Side-chain replacements in a nanobody against Bacillota acylphosphatase

Target acylphosphatase: MKRYNMIFKGRVQGVGFRYKSYLLANELGLTGDVNNLYDGDVELNIQGDREKIDLFLEKLAMDRFIRIDDIEIKEKELINNEEKFKLS

Starting nanobody, numbered sequentially along its chain: QVQLVETGGGLVQPGGSLRLSCTASGFTFSSYGMNWVRQAPGKGLEWLSGIFSSGIFKYYADSVKGRFTISRDNAKNTLYLQMNSLQPDDTAVYFCARGVSFGNVKGLNYWGQGTQVTVSS

Modelled complex:
């Protein structure tokens, strides 16, 4: 069980990123949230099994309209009682 | 101008090792994910490995997992691929490419010229 804060850089706004993240994370049993940032990046907090988080990133990067140039990642402390992945 | 230059290719015997380097210029290297991709003779592009800007997350194709190690030195603007236990079917041109990908090379928008690796007795 791991938690990460991720900043996605690239063509990541206006391409369905948040909605696709929401669907995919909940399908994989991951919890967290996703927000567009003012500078055009997307901030994402994600918690769950590391293998599921890796699969989430793999599937998200396969999308035809999303182009990820980089992901800045920081490991965070786990949050208790987070039950689902939320759109913000 | 974005430039990626691969070096370190060559001829090696089966079971041998090589270390490839990719020197970047014309952009802030430390702000981008990087990848290694190869193309064997007469074949399509095969994504091998990727690494995010921080180096915390590293990914490998199943075909090279356990034998190849990706790394980066952001202070030197250099990406590396350590290749161990090389076999004849690892013979290919090896490219570095900028961006984040897990096997779909369409998201990679800047590529180097490639360096030849030949594994032969």
């Amino acid at each position: 069980m791991k938690r990460y804060n991720m900043i996605f850089k690239g063509r990541v706004q206006g391409v369905g990123f948040r909605y696709k993240s929401y669907l995919l994370a909940n399908e994989l049993g991951l919890t967290g949230d996703v927000n567009n940032l003012y500078d055009g990046d997307v901030e994402l907090n994600i918690q769950g099994d590391r293998e599921k988080i890796d699969l989430f990133l793999e599937k998200l990067a396969m999308d035809r309209f999303i182009r990820i140039d980089d992901i800045e990642i920081k490991e965070k402390e786990l949050i208790n009682n987070e039950e689902k992945f939320k759109l913000s | 101008q974005v430039q990626l230059v691969e070096t370190g290719g060559g001829l090696v015997q089966p079971g041998g090792s090589l270390r490839l380097s990719c020197t970047a210029s014309g952009f802030t290297f430390s702000s981008y994910g990087m990848n290694w991709v190869r193309q064997a003779p007469g074949k399509g592009l095969e994504w091998l490995s990727g690494i995010f800007s921080s180096g915390i997350f590293k990914y490998y194709a199943d075909s090279v997992k356990g034998r190849f190690t990706i790394s980066r030195d952001n202070a030197k603007n250099t990406l590396y691929l350590q290749m161990n236990s090389l076999q004849p079917d690892d013979t290919a041109v090896y490219f570095c490419a900028r961006g984040v990908s897990f096997g779909n090379v369409k998201g990679l928008n800047y590529w180097g010229q490639g360096t030849q690796v030949t594994v032969s007795s």

All structures and changes in binding described here come from computation, not from experiment.

Problem 1. The starting nanobody is the first working design. What does V100M, in its CDR3 loop, do?

Solution. The modelled interaction gets weaker. Binder Val100 rests against target Ile68 and Asp70 and shares a backbone hydrogen bond with Ile68. The mutant cannot be placed reliably, but methionine may be too long for this close approach.

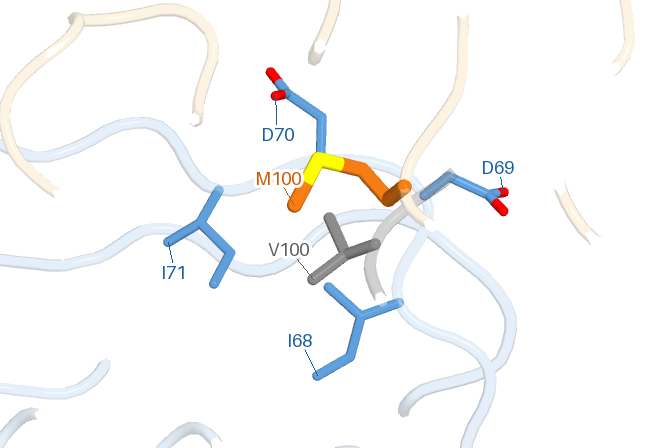
V100M beside target Ile68 and Asp70, with the old side chain gray, the new one orange and target residues blue. Here and below, any dashes link polar atoms that lie close in one sampled model; the text follows the consensus of the predictions, so the two can differ.

Problem 2. How does N109E, which adds a negative charge to CDR3, fare?

Solution. Predicted affinity is about the same. Asparagine and glutamate both merely graze target Arg67, so the opposite charges apparently form no useful salt bridge. The working design keeps Asn109.

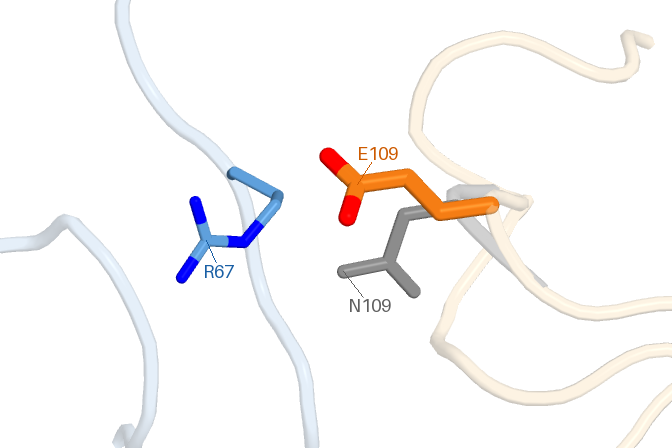
N109E beside target Arg67.

Problem 3. What happens when V100A shortens the CDR3 valine?

Solution. Predicted affinity is lower, and the mutant's position is uncertain. Alanine probably supplies too little of the surface that valine presses against target Ile68 and Asp70. Together with methionine, it suggests a site selective for size and shape.

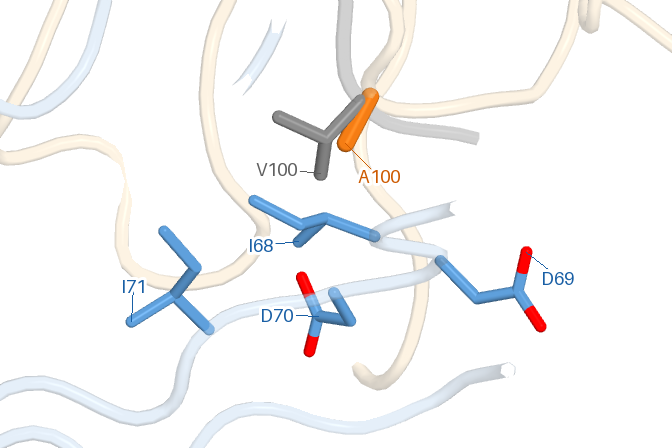
V100A with target Ile68 through Ile71.

Problem 4. G99N gives the neighbouring CDR3 glycine a side chain. What follows?

Solution. There is a large predicted loss. Binder Gly99 only brushes target Ile68 and Asp69, and no dependable arrangement emerges with asparagine. Glycine may matter for the room it leaves or the backbone shape it permits.

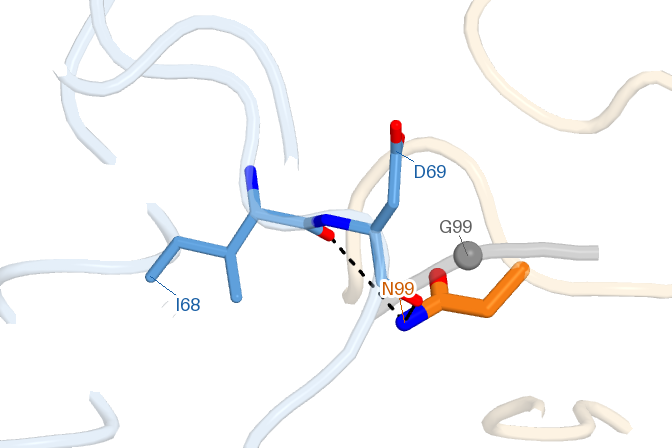
G99N near target Ile68 and Asp69.

Problem 5. In CDR2, F57Q exchanges a ring for a polar amide. How does the design respond?

Solution. Modelled binding weakens. Binder Phe57 lies against target Tyr4, Arg50, Leu57 and Ile73. Glutamine is probably a poorer partner for this partly hydrophobic patch, although its own contacts remain unresolved.

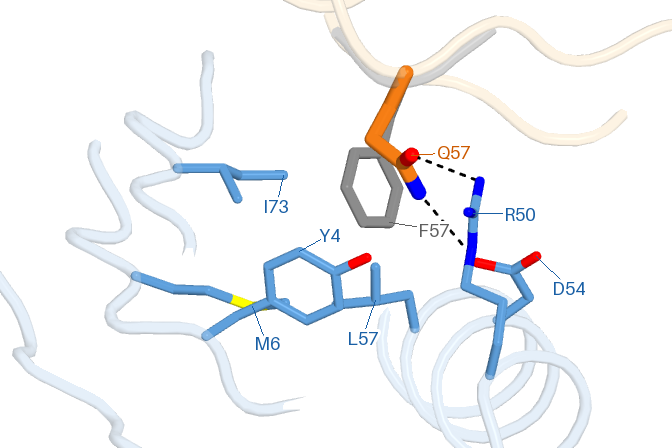
F57Q among target Tyr4, Arg50, Leu57 and Ile73.

Problem 6. What about F57Y, which adds a hydroxyl to that ring?

Solution. The modelled interaction is essentially unchanged. Tyrosine keeps the ring's contacts and hydrogen-bonds to target Arg50 and Asp54, while the backbone of binder Lys58 also bonds to Arg50. However, binder Tyr59 loses its hydrogen bond and packing with Asp54, plausibly cancelling the benefit. The working design keeps Phe57.

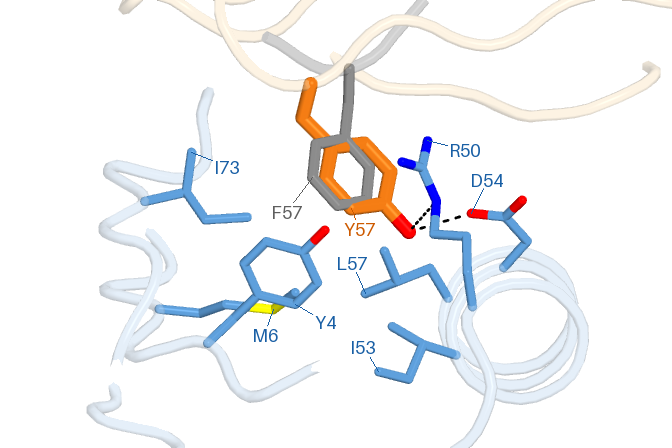
F57Y with target Tyr4, Arg50, Asp54, Leu57 and Ile73.

Problem 7. What does a positive charge in CDR3, through V100K, bring?

Solution. Predicted affinity is much lower, with no trustworthy bound structure. Lysine might seem suited to target Asp70, but it replaces a compact nonpolar group touching both Asp70 and Ile68. All three replacements point toward a preference for valine's short, branched shape.

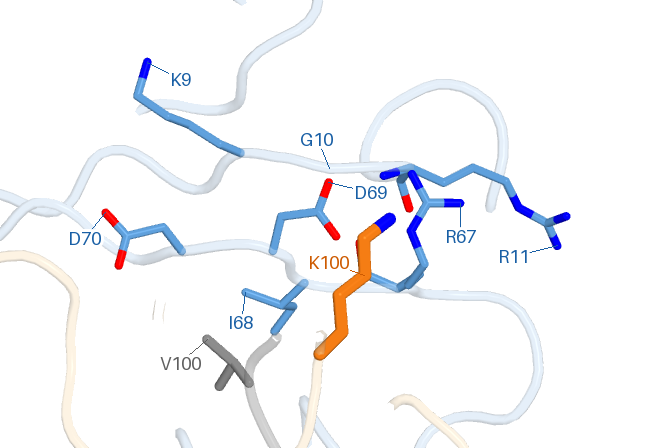
V100K laid onto the working design's pose, near target Lys9, Arg11 and Arg67 through Asp70.

Problem 8. How does Y32L, from aromatic to aliphatic in CDR1, turn out?

Solution. It gives a predicted loss. Binder Tyr32 leans on target Asp69, whereas the leucine mutant has no clear placement. A branched side chain may fit there less comfortably than a flat ring.

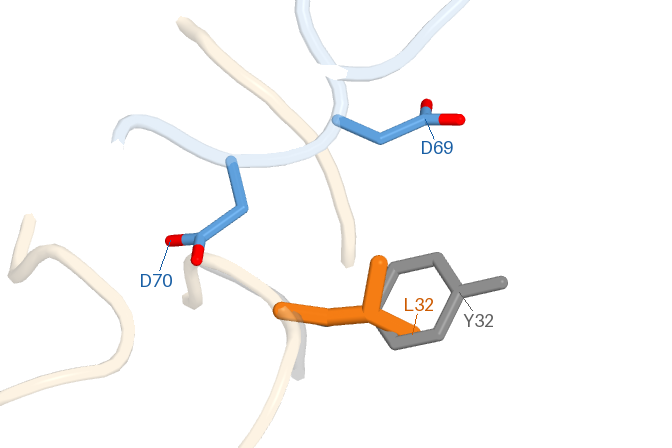
Y32L laid onto the working design's pose, beside target Asp69 and Asp70.

Problem 9. And Y32S, which puts a small polar residue there?

Solution. Predicted affinity holds roughly level, although serine only skims target Asp69 and Asp70. The ring's packing thus seems dispensable, suggesting that leucine's difficulty is its own shape. The working design keeps Tyr32.

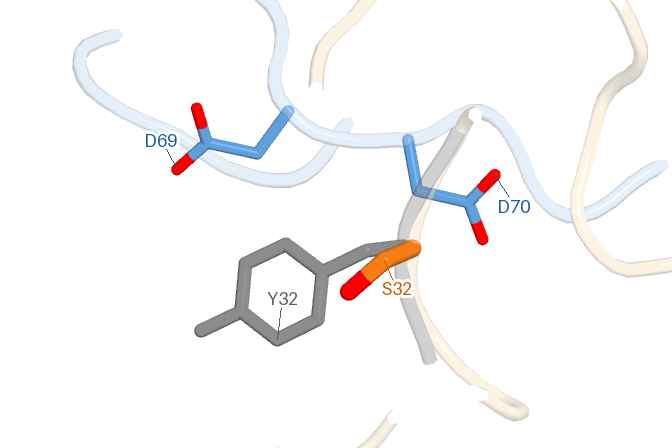
Y32S beside target Asp69 and Asp70.

Problem 10. How does F52L, from aromatic to aliphatic in CDR2, turn out?

Solution. The modelled interaction gets much stronger, and this mutant becomes the working design. Binder Leu52 retains contact with target Ile71 and Ile73 but gives up Leu57. Elsewhere, binder Phe102 gains packing against target Ile71, and binder Lys106 against target Met62. Binder Gly33 loses its backbone hydrogen bond to target Asp70, and binder Phe57 leaves target Tyr4 and Arg50. The smaller hydrophobic residue may let the nanobody settle with CDR3 better seated.

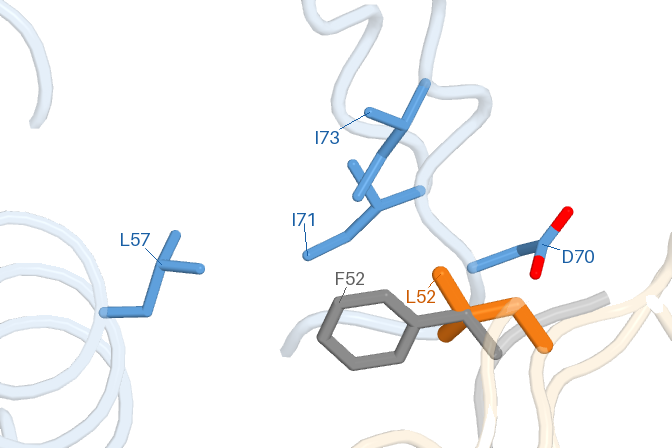
F52L with target Leu57, Asp70, Ile71 and Ile73.

Problem 11. With F52L carried forward, what does N104R in CDR3 do?

Solution. Predicted affinity drops. Arginine packs against target Met62, which asparagine hardly reaches. The bond from binder Gly33 to target Asp70 also returns, as does contact between binder Phe57 and target Tyr4. These added contacts do not explain the loss.

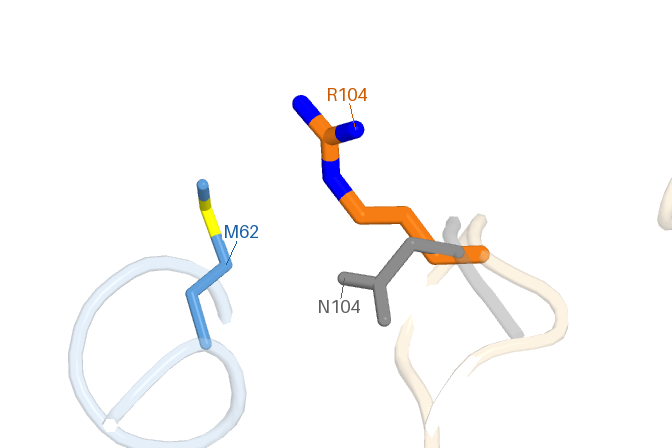
N104R beside target Met62.

Problem 12. What is the effect of F102N, which swaps a CDR3 ring for an amide?

Solution. Modelled binding is far weaker. Binder Phe102 spans target Leu57, Glu58 and Ala61 on a helix and Ile71 on a strand. The mutant's geometry is uncertain, but small, polar asparagine is unlikely to cover this largely nonpolar surface.

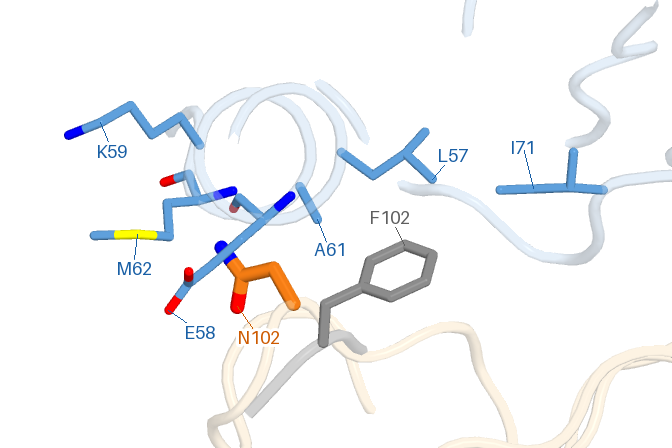
F102N laid onto the working design's pose, among target Leu57, Glu58, Ala61 and Ile71.

Problem 13. How does F57Y fare now that the binder carries Leu52?

Solution. This time it brings a large predicted loss, and no reliable complex emerges. Binder Phe57 now packs only against target Ile73, so the altered seating may leave a hydroxyl poorly accommodated. A replacement that is neutral in one sequence need not stay neutral in another.

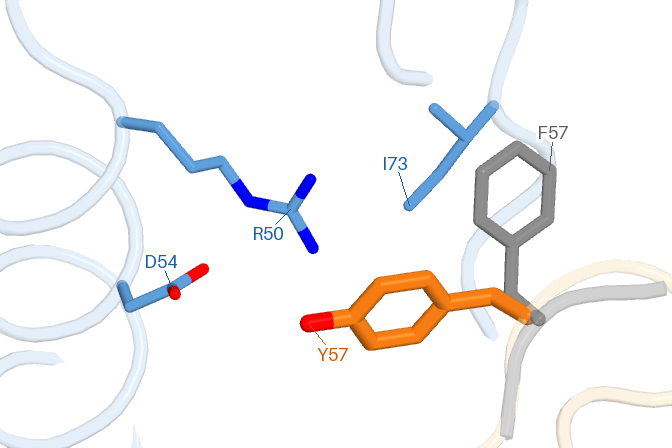
F57Y laid onto the working design's pose, near target Arg50, Asp54 and Ile73.

Problem 14. What comes of S53R, a long, basic replacement in CDR2?

Solution. Predicted affinity falls sharply. Binder Ser53 hydrogen-bonds to target Asp70 through both backbone and side chain. The arginine mutant cannot be positioned with confidence; its bulk probably disrupts this short-range pairing despite the complementary charge.

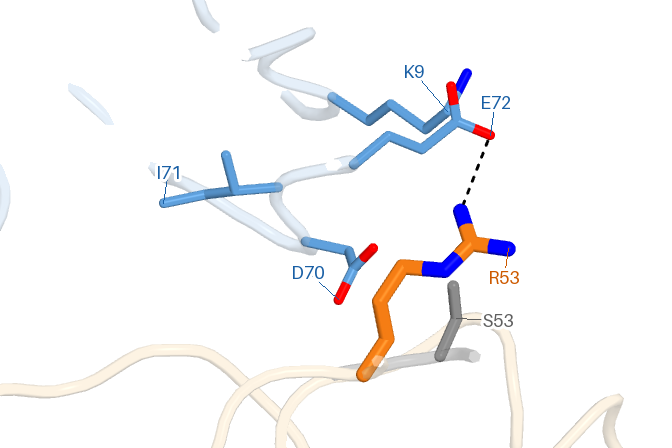
S53R with target Lys9, Asp70, Ile71 and Glu72.

Problem 15. Y32F removes the hydroxyl from the CDR1 tyrosine. What is the result?

Solution. Predicted affinity is higher, and Y32F joins F52L in the working design. Both rings sit against target Asp69, so the contacts do not account for the gain. Possibly the hydroxyl gives up water on binding without finding a partner in return.

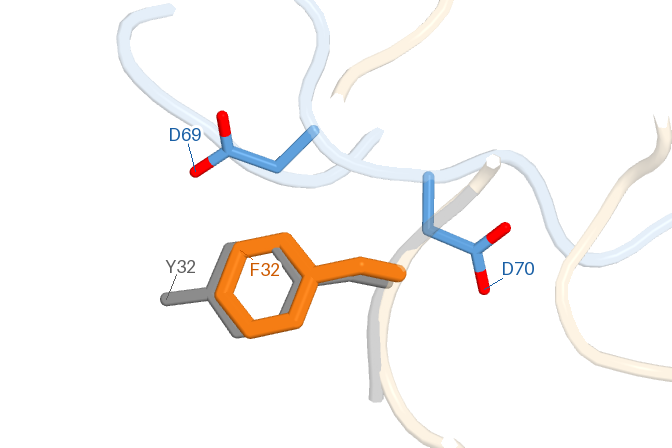
Y32F beside target Asp69 and Asp70.

Problem 16. What does N104R do with both replacements present?

Solution. The modelled interaction gets much weaker. Binder Asn104 just grazes target Met62, and arginine makes only glancing contact with Met62 and Asp63. Meanwhile, binder Lys106 loses its packing against Met62, suggesting that the added positive side chain disturbs the nearby lysine.

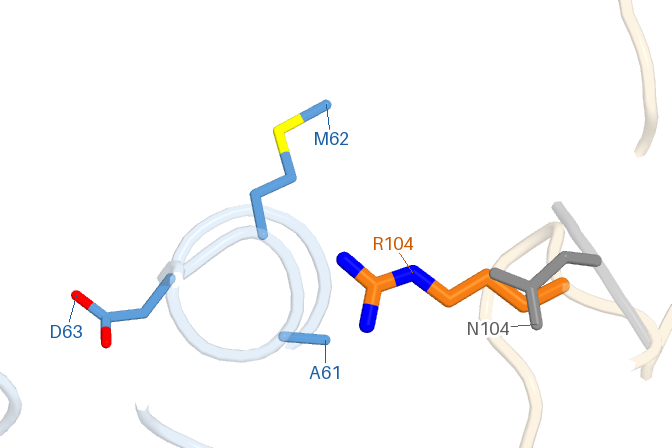
N104R near target Ala61, Met62 and Asp63, with the old binder laid onto the new pose.

Problem 17. How does N109T, exchanging one small polar CDR3 residue for another, perform?

Solution. The predicted loss is large. The faint contact of binder Asn109 with target Arg67 disappears, and threonine finds no lasting partner. Binder Lys106 also loses its hydrogen bond to the backbone of target Ile66. Since glutamate is tolerated in the starting sequence, threonine's branching may be what unsettles the loop.

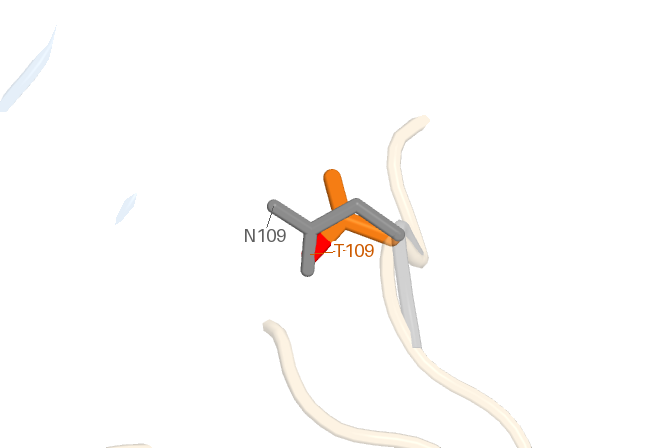
N109T with the old binder laid onto the new pose and no target residue near enough to draw.

Problem 18. What happens when K106R exchanges one basic CDR3 residue for another?

Solution. Predicted affinity is lower. Binder Lys106 lies along target Met62 and Asp63 and hydrogen-bonds to the backbones of Asp63 and Ile66. Arginine bonds to the backbones of Met62 and Asp63 and packs only against Met62. Its broad, flat tip apparently suits this target loop less well.

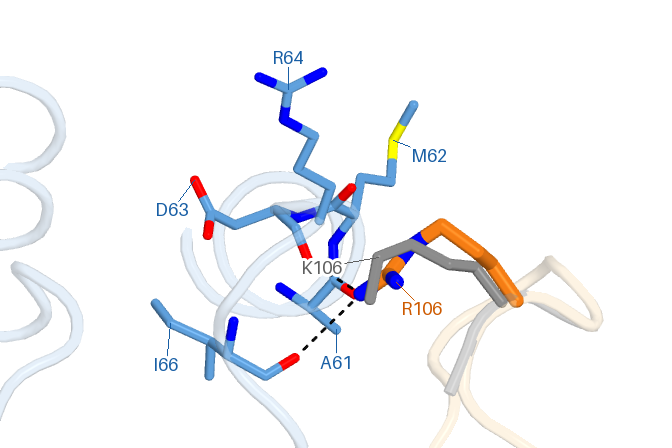
K106R with target Met62, Asp63 and Ile66.

The best design overall is F52L+Y32F, with a large predicted gain over the start.

Its sequence: QVQLVETGGGLVQPGGSLRLSCTASGFTFSSFGMNWVRQAPGKGLEWLSGILSSGIFKYYADSVKGRFTISRDNAKNTLYLQMNSLQPDDTAVYFCARGVSFGNVKGLNYWGQGTQVTVSS

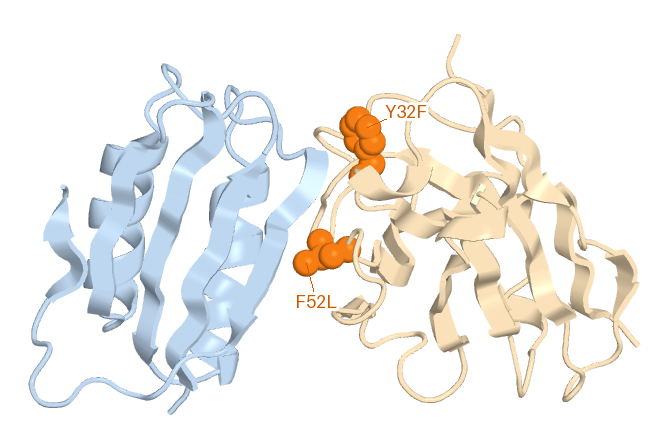
The whole final complex, with the target pale blue, the binder pale orange and the F52L+Y32F side chains as orange spheres.

The predictions favor a binder that fits closely along target Ile68 through Ile73. Binder Gly33 and Val100 form backbone hydrogen bonds with target Asp69 and Ile68 respectively, while small, polar Ser53 on the binder holds target Asp70. Around these bonds, the preferred binder side chains are nonpolar and matched in shape: branched Val100, Leu52 against target Ile71 and Ile73, Phe57 against target Ile73, Phe32 over target Asp69, and Phe102 between the target's helix and strand. Binder Lys106 adds bonds to the target backbone at Asp63 and Ile66.

In the binder, the predictions discourage bulk at Gly99 or Ser53, resizing Val100, amides in place of Phe57 or Phe102, leucine at 32, arginine at 104 or 106, threonine at 109, and tyrosine at 57 once Leu52 is present. They favor refining the nonpolar fit over adding charge.